# Nanobody mutations against a Thermomonospora Lrp/AsnC family regulator

The surface this nanobody (VHH) covers is a helix and a neighbouring strand, where arginines sit among hydrophobic side chains. It belongs to an Lrp/AsnC family leucine-responsive transcriptional regulator from Thermomonospora, possibly a single domain of that protein. All structures and binding effects described here are computed, and none has been measured.

Target sequence: MRAQIAVVDPAAAGRPLTMIVTVEIDRRGPQDPAALDRWLAAEPAVQQAWQVAGDADYTLVATARDAAGYRAFLRRLVAENPAVVRCRSGMVLETVKRGLAVPVEDD

Starting nanobody: QVQLQESGGGLVQAGGSLRLSCKASGIIVSDYLMTWYRQAPGKERELVALIDSGGSTYTVDSVKGRFTISRDNVQNTVYLEMNNLKPEDTAVYYCNALDLSTAGDYWGQGTQVTVSS

Numbering runs sequentially along each chain, without an antibody numbering scheme. The target's helix carries Ala67, Tyr70, Arg71, Leu74, Arg75, Val78 and Ala79, and its strand runs from Val85 to Met91. Every mutation is in the binder. Each design is made from, and compared with, the current lead, which at first is the starting nanobody.

## p.Leu100Arg

Q: Binder Leu100, in CDR3, rests against target Leu74 and Cys87. What does a long, positive arginine do here?

A: The design is predicted to bind more weakly. Arg100 leaves both partners for target Val78, and binder Ala103 loses target Val78 and Ala79, although CDR1 gains contacts. A charged group probably suits this hydrophobic patch poorly.

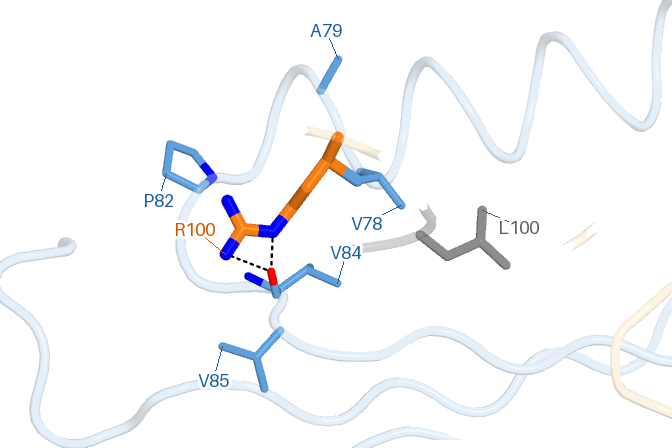
Close-up of p.Leu100Arg near target Val78, Ala79 and Val85, with the old binder overlaid on the new pose, the old side chain gray, the new one orange and the target's residues blue. Dashes in these pictures mark polar contacts in a single prediction; the text follows the consensus of the predictions, so the two can differ.

## p.Asp105Glu

Q: Binder Asp105, in CDR3, forms salt bridges with target Arg71 and Arg75. Does lengthening the acid by a methylene matter?

A: Predicted affinity falls sharply, and the model cannot place the binder reliably. Since the charge is unchanged, the starting contacts offer no clear explanation.

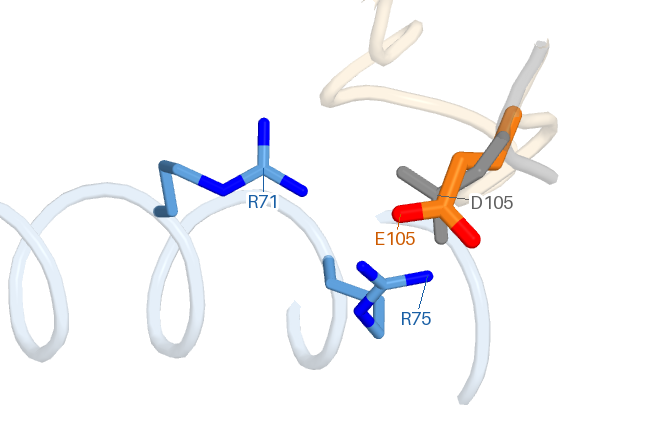
p.Asp105Glu, overlaid on the earlier pose, beside target Arg71 and Arg75.

## p.Thr35Gln/p.Thr102Phe

Q: Binder Thr35, in CDR1, hydrogen-bonds to target Arg71, while Thr102, in CDR3, grazes target Val78. How do larger residues fare?

A: They are predicted to destabilize the complex greatly, leaving no dependable binding arrangement. Glutamine may overreach Arg71, or the phenyl ring may lack room. Neither is tested alone.

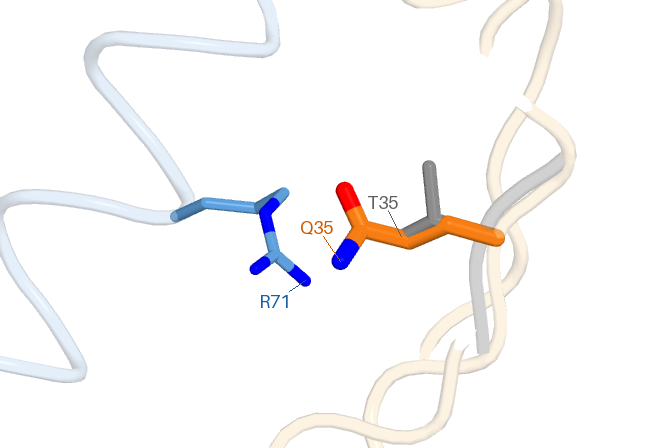
p.Thr35Gln, overlaid on the earlier pose, beside target Arg71.

## p.Ser53Thr/p.Tyr58Ile/p.Asp105Glu

Q: In CDR2, binder Ser53 hydrogen-bonds with target Arg88 and Ser89, and Tyr58 lies against target Leu17, Ala67 and Met91. What happens when both change along with Asp105, the partner of target Arg71 and Arg75?

A: This design outperforms in silico and becomes the current lead, with all three mutations carried forward. Ile58 keeps the tyrosine's partners and adds target Tyr70, Glu105 retains the salt bridges, and Thr53 keeps only its backbone bond to Arg88. Binder Leu47 gains target Ala68, while binder Asp52 and Ala103 lose some contacts.

A compact aliphatic residue may fit the hydrophobic patch at 58 better, but no mutation can take sole credit. Glu105 is predicted to hurt alone, so its effect appears to depend on its surroundings.

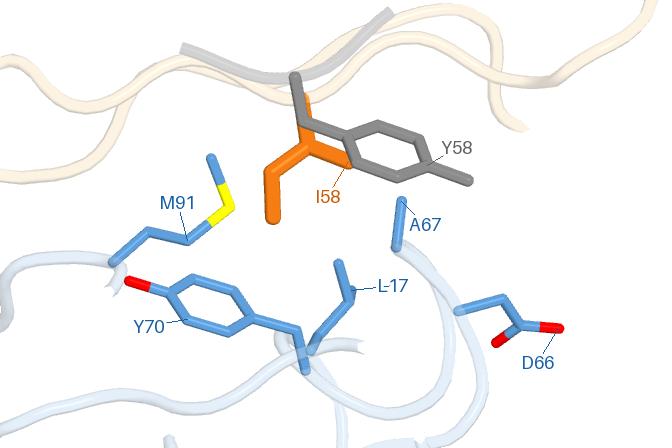
p.Tyr58Ile among target Leu17, Ala67, Tyr70 and Met91.

## p.Asp99Leu

Q: Binder Asp99, in CDR3, has only marginal contact with target Val78. What follows from making it hydrophobic?

A: The change is expected to hurt considerably. Leu99 remains just as peripheral, and binder Asp52 regains target Ser89, so the contacts do not explain the result. The aspartate might support the loop's shape or offset the target's positive charge.

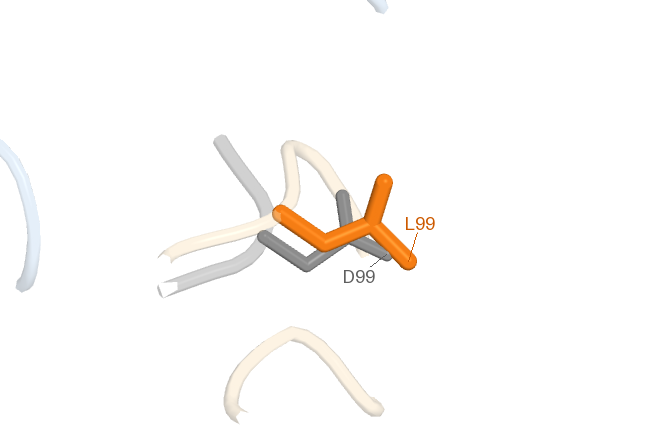
p.Asp99Leu, with no target residue close enough to be drawn.

## p.Asp52Asn/p.Thr57Lys

Q: In CDR2, binder Asp52 sits against target Tyr70 and hydrogen-bonds to it, while Thr57 skims target Met91. What comes of an amide and a lysine?

A: The pair underperforms badly in silico, with no trustworthy model of the complex. Asparagine may accept the tyrosine's hydrogen bond less well, and both mutations make the binder more positive against an arginine-rich surface.

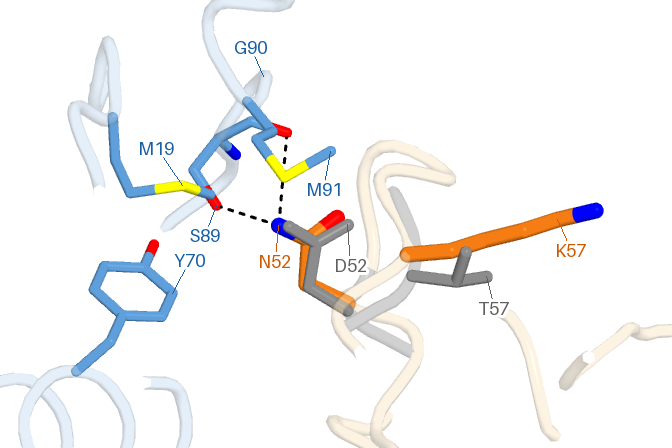
p.Asp52Asn/p.Thr57Lys near target Tyr70, Ser89 and Met91.

## p.Ile58Val/p.Glu105Gln

Q: Binder Ile58 contacts target Leu17, Ala67, Tyr70 and Met91, and Glu105 pairs with target Arg71 and Arg75. What if the first shrinks and the second turns neutral?

A: Much weaker binding is predicted, and the binder's position becomes uncertain. Glutamine cannot form salt bridges, and valine probably fills less of the hydrophobic patch. Either could be responsible.

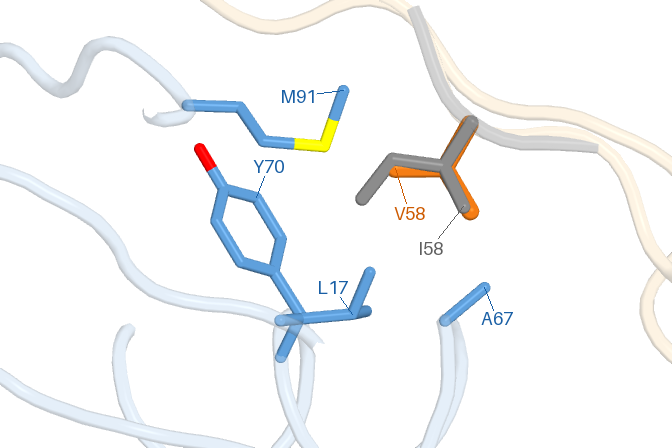
p.Ile58Val, overlaid on the earlier pose, among target Leu17, Ala67, Tyr70 and Met91.

## p.Leu50Phe/p.Leu100Ile/p.Ala103Ile

Q: Binder Leu50, in CDR2, meets target Ala67 and Tyr70. In CDR3, Leu100 meets target Leu74 and Cys87, and Ala103 meets target Val78 and Ala79. Are other hydrophobic residues equivalent?

A: Predicted affinity drops steeply, and no convincing complex emerges. Shape probably matters as well as hydrophobicity, since these mutations add bulk at 50 and 103 and move the branch point at 100.

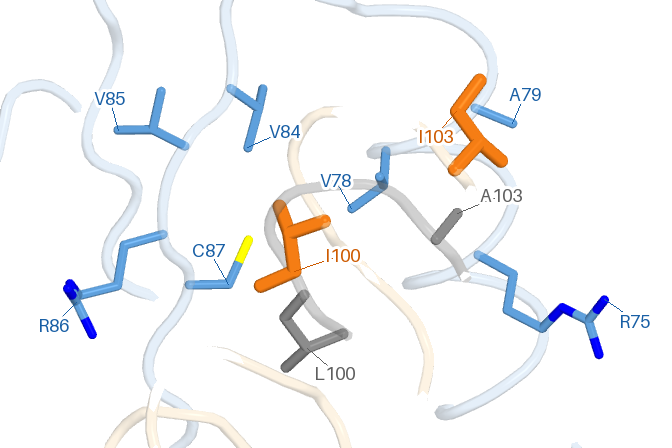
p.Leu100Ile/p.Ala103Ile near target Val78, Ala79 and Cys87.

## p.Leu33Tyr/p.Ser101Asp/p.Ala103Thr

Q: Binder Leu33, in CDR1, leans on target Arg71. In CDR3, Ser101 brushes target Val78, Val84 and Val85, and Ala103 contacts target Val78 and Ala79. How do larger, more polar residues do?

A: Together they are expected to hurt severely, and the docking becomes unreliable. Polar groups at 101 and 103 would face mostly nonpolar neighbours, and tyrosine might crowd Arg71.

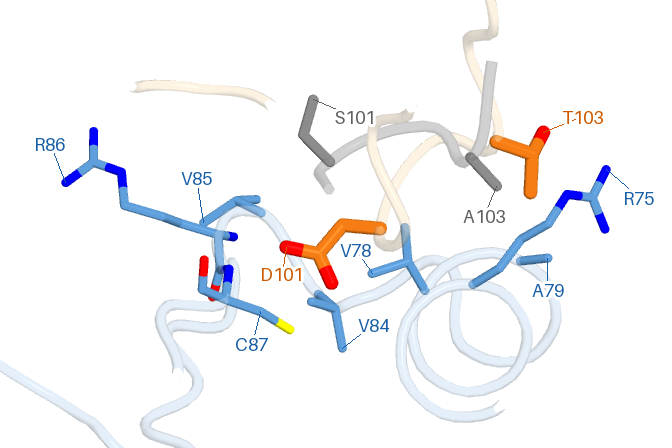
p.Ala103Thr and p.Ser101Asp, overlaid on the earlier pose, near target Val78, Ala79, Val84 and Val85.

## p.Asp52Pro/p.Gly54Ser/p.Ala103Asn

Q: Binder Asp52 hydrogen-bonds to target Tyr70, Gly54 in CDR2 lies at the edge of target Ser89, and Ala103 sits against target Val78 and Ala79. What do these replacements do?

A: They are predicted to destabilize the complex substantially, and the model finds no clear placement. Proline cannot make the side-chain bond to Tyr70 and may distort CDR2, while asparagine brings polar bulk to a nonpolar spot. The serine's share is unknown.

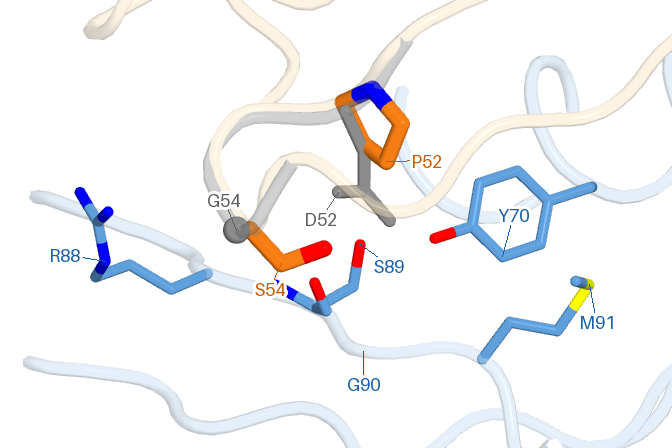
p.Asp52Pro/p.Gly54Ser, overlaid on the earlier pose, near target Tyr70, Ser89 and Met91.

## p.Ser30Ile/p.Gly54Ala

Q: Binder Ser30, in CDR1, only just reaches target Arg88, and Gly54 makes similarly faint contact with target Ser89. What is the effect of nonpolar side chains here?

A: The design is predicted to bind more tightly, and both mutations pass into the current lead. Ala54 forms a backbone-to-backbone hydrogen bond with Ser89, while Ile30 stays peripheral. Binder Asp52 recovers its bond to the target Met91 backbone, though binder Leu100 loses target Leu74. Alanine may steady CDR2 against the strand by limiting flexibility, but its effect is not isolated.

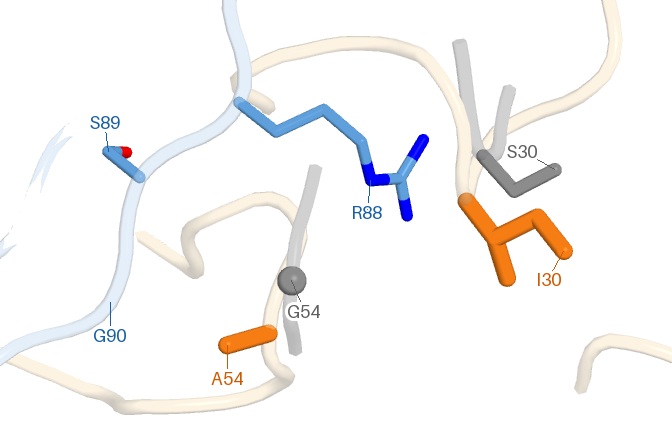
p.Gly54Ala and p.Ser30Ile near target Arg88, Ser89 and Gly90.

## p.Asn96Ser/p.Ser101Arg/p.Glu105Lys

Q: In CDR3, binder Asn96 hydrogen-bonds to target Arg71, Glu105 now pairs with that arginine alone, and Ser101 skirts target Val78 and Val84 to Arg86. What do a shorter residue and added positive charges do?

A: Predicted affinity falls a long way, with no credible bound structure. Lys105 probably turns attraction to Arg71 into repulsion. Serine may also fall short of Arg71, and Arg101 would lie near target Arg86.

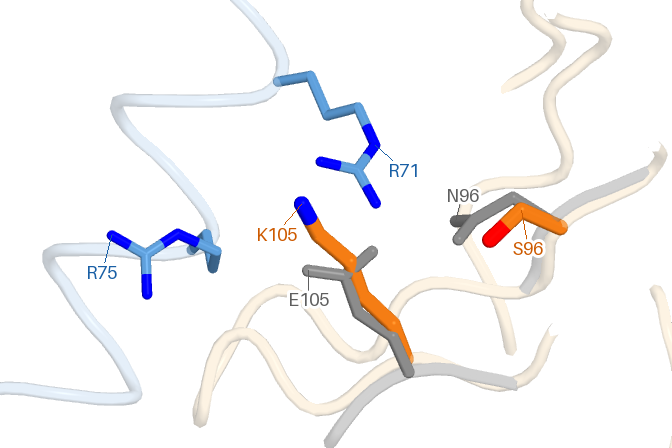
p.Glu105Lys and p.Asn96Ser, overlaid on the earlier pose, beside target Arg71 and Arg75.

## p.Asp52Phe/p.Thr53Ser/p.Ala103Asn

Q: Binder Asp52 hydrogen-bonds to target Tyr70 and the Met91 backbone, Thr53 bonds to the target Ser89 backbone, and Ala103 touches target Val78 and Ala79. How does this combination compare?

A: It underperforms by a wide margin in silico, and its binding mode is unresolved. Phenylalanine is bulky and cannot supply the aspartate's hydrogen bonds, and Asn103 may again fit poorly. Ser53, which merely restores the starting residue, is a less likely cause.

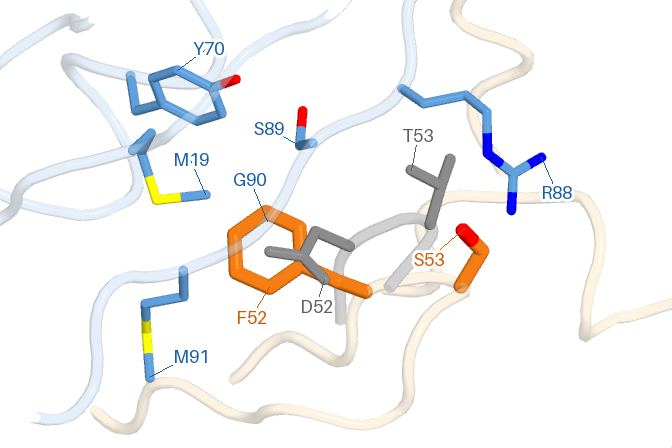
p.Asp52Phe/p.Thr53Ser near target Tyr70, Arg88, Ser89 and Met91.

## p.Leu100Arg

Q: In the current lead, binder Leu100 lies against target Cys87 and shares a backbone hydrogen bond with it. How does arginine behave in this setting?

A: The mutation is predicted to destabilize the complex markedly, this time without a reliable docked structure. As it is unfavorable in both backgrounds, the likely problem is a long, positive side chain on a hydrophobic patch bordered by target arginines.

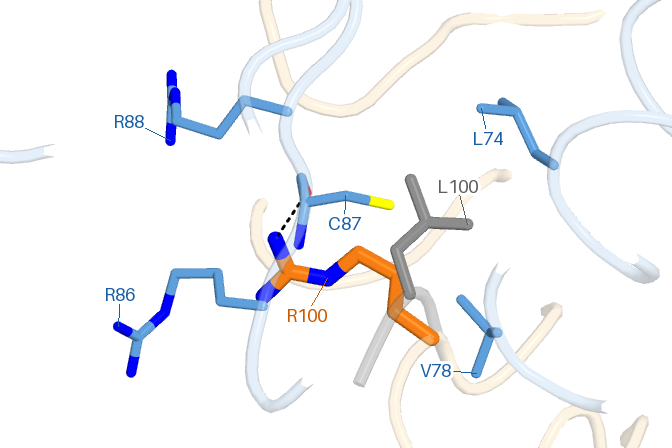
p.Leu100Arg near target Leu74, Val78, Arg86, Cys87 and Arg88.

## p.Leu98Asp/p.Leu100Trp/p.Ser101Val

Q: In CDR3, binder Leu98 lies along target Arg71 and Arg75, Leu100 engages target Cys87, and Ser101 sits at the fringe of target Val78 and Val84 to Arg86. What do an acid and larger hydrophobic residues bring?

A: This design is predicted to bind far more weakly. Asp98 does form salt bridges with both arginines, and Trp100 contacts Val78 and Cys87, but the backbone bond to Cys87 disappears. Val101 only grazes Val85. The new ion pairs may not repay the loss of leucine's packing, or tryptophan may push the loop off the strand.

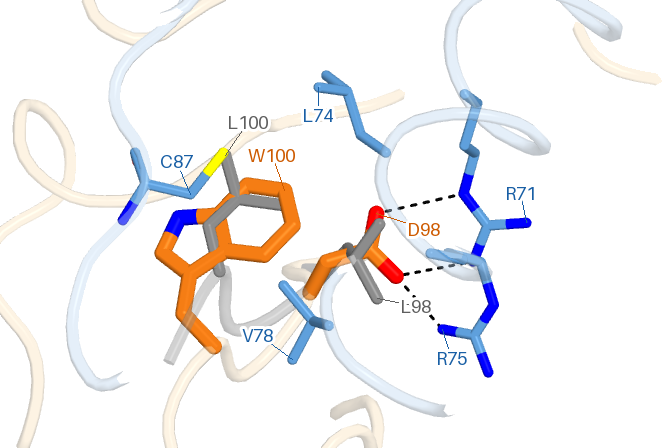
p.Leu100Trp and p.Leu98Asp near target Arg71, Arg75, Val78 and Cys87.

## p.Ala103Val

Q: Binder Ala103 sets its methyl group against target Val78 and Ala79. What does a slightly larger hydrophobic residue do?

A: Valine is expected to hurt a great deal. It keeps those contacts and adds target Arg75, and binder Leu100 regains target Leu74, so lost contacts cannot be the explanation. A branched residue may strain the loop, consistent with the poor predictions for designs carrying isoleucine, threonine or asparagine, all bulkier than alanine.

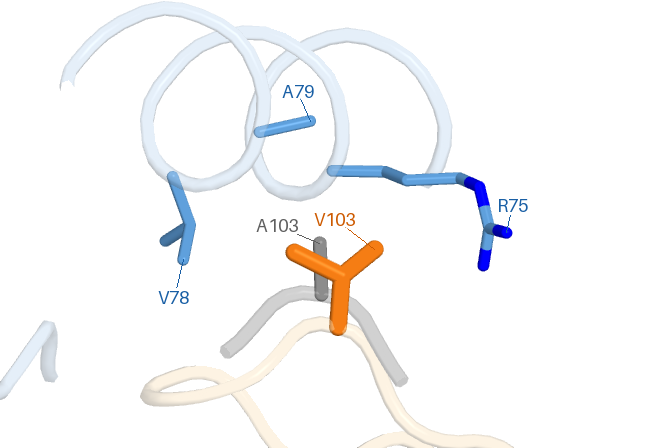
p.Ala103Val beside target Arg75, Val78 and Ala79.

## p.Asp52Thr/p.Glu105Asp

Q: Binder Asp52 bonds to target Tyr70 and the Met91 backbone, and Glu105 pairs with target Arg71. What happens with a hydroxyl at 52 and the original acid at 105?

A: Predicted affinity declines sharply, and the binder has no well-defined placement. Threonine probably cannot reproduce the carboxylate's hydrogen bonds. Asp105 makes salt bridges in the starting nanobody, but might suit this background less.

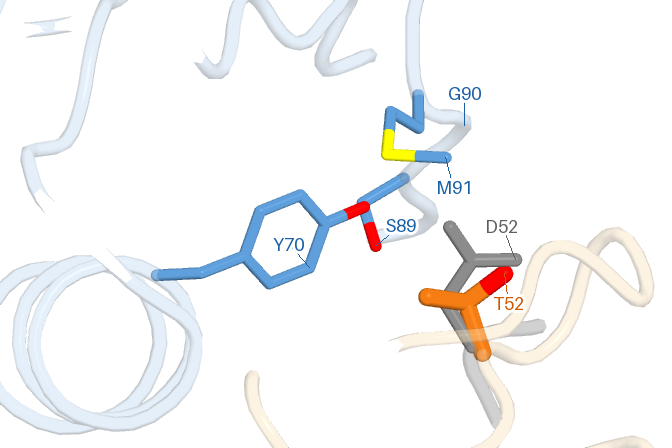
p.Asp52Thr, overlaid on the earlier pose, near target Tyr70, Ser89 and Met91.

## p.Thr53Val/p.Asn96Tyr/p.Ser101Arg

Q: Binder Thr53 hydrogen-bonds to the target Ser89 backbone, Asn96 bonds to target Arg71, and Ser101 lightly contacts target Val78 and Val84 to Arg86. How do these substitutions fare?

A: The design underperforms heavily in silico, giving no dependable complex. Valine lacks threonine's hydroxyl, tyrosine may crowd Arg71, and arginine adds charge near target Arg86. Their effects cannot be separated.

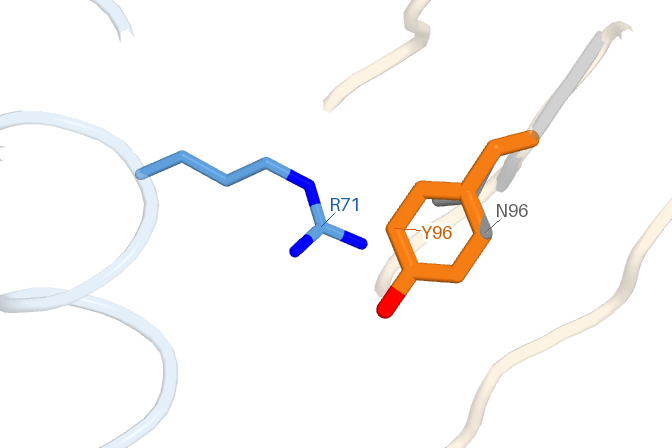
p.Asn96Tyr, overlaid on the earlier pose, beside target Arg71.

## p.Ser101Gly

Q: Binder Ser101 makes only glancing contact with target Val78, Val84, Val85 and Arg86. What does removing its side chain do?

A: Predicted affinity rises, and Gly101 joins the current lead. It grazes the same residues, so the contacts do not account for the gain. Glycine may let CDR3 turn more comfortably, which would fit the poor predictions for designs with aspartate, valine or arginine here.

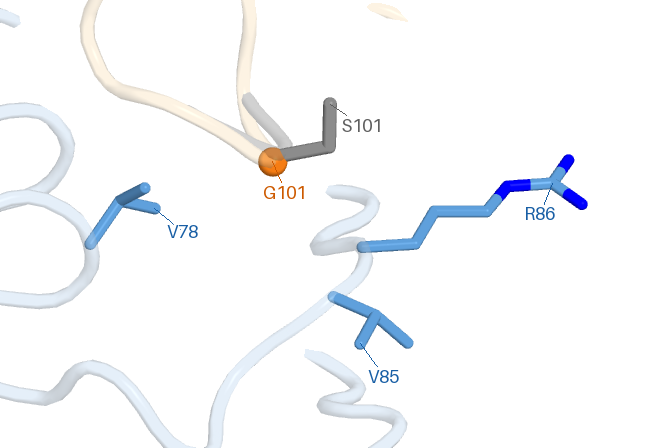
p.Ser101Gly near target Val78, Val85 and Arg86.

## The resulting nanobody

The best design overall carries p.Ser30Ile/p.Ser53Thr/p.Gly54Ala/p.Tyr58Ile/p.Ser101Gly/p.Asp105Glu. It far outperforms the starting nanobody in silico, and its interface is modelled with confidence.

Final sequence: QVQLQESGGGLVQAGGSLRLSCKASGIIVIDYLMTWYRQAPGKERELVALIDTAGSTITVDSVKGRFTISRDNVQNTVYLEMNNLKPEDTAVYYCNALDLGTAGEYWGQGTQVTVSS

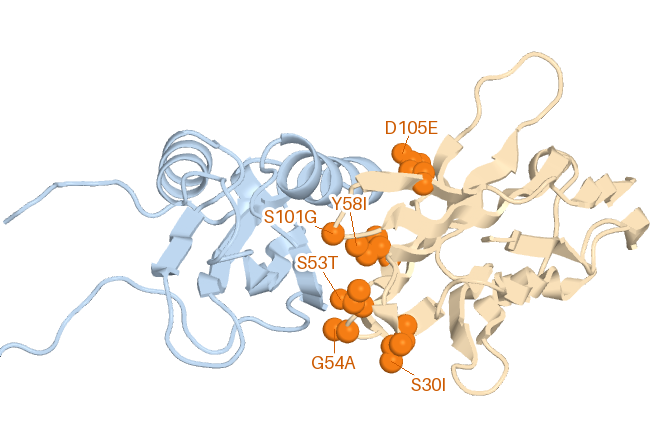
The whole final complex, with the target pale blue, the binder pale orange and the side chains that differ from the start as orange spheres.

## What this target wants from a binder

On the helix, the predictions favor an acid at binder position 105 to pair with target Arg71 and Arg75, with glutamate suiting the final background. Binder Tyr37 and Asn96 supply hydrogen bonds to Arg71, while binder Leu33 and Leu98 provide nonpolar packing against the arginines.

Along the strand, they favor hydrogen bonding from CDR2. Binder Asp52 links target Tyr70 and the Met91 backbone, and a hydroxyl residue at 53, alanine at 54 and Ser56 engage target Arg88, Ser89 and Met91.

The hydrophobic patches appear to prefer aliphatic side chains: binder Leu47, Leu50 and Ile58 around target Ala67, and binder Leu100 against target Cys87. CDR3 does best in the predictions with glycine at 101, alanine at 103 and Asp99 retained.

The single mutations argue against arginine at 100, leucine at 99 and even valine's modest bulk at 103. Less directly, the combined ones argue against replacing Asp52, removing the negative charge at 105 or adding positive charge. Extra contacts alone do not ensure tighter predicted binding.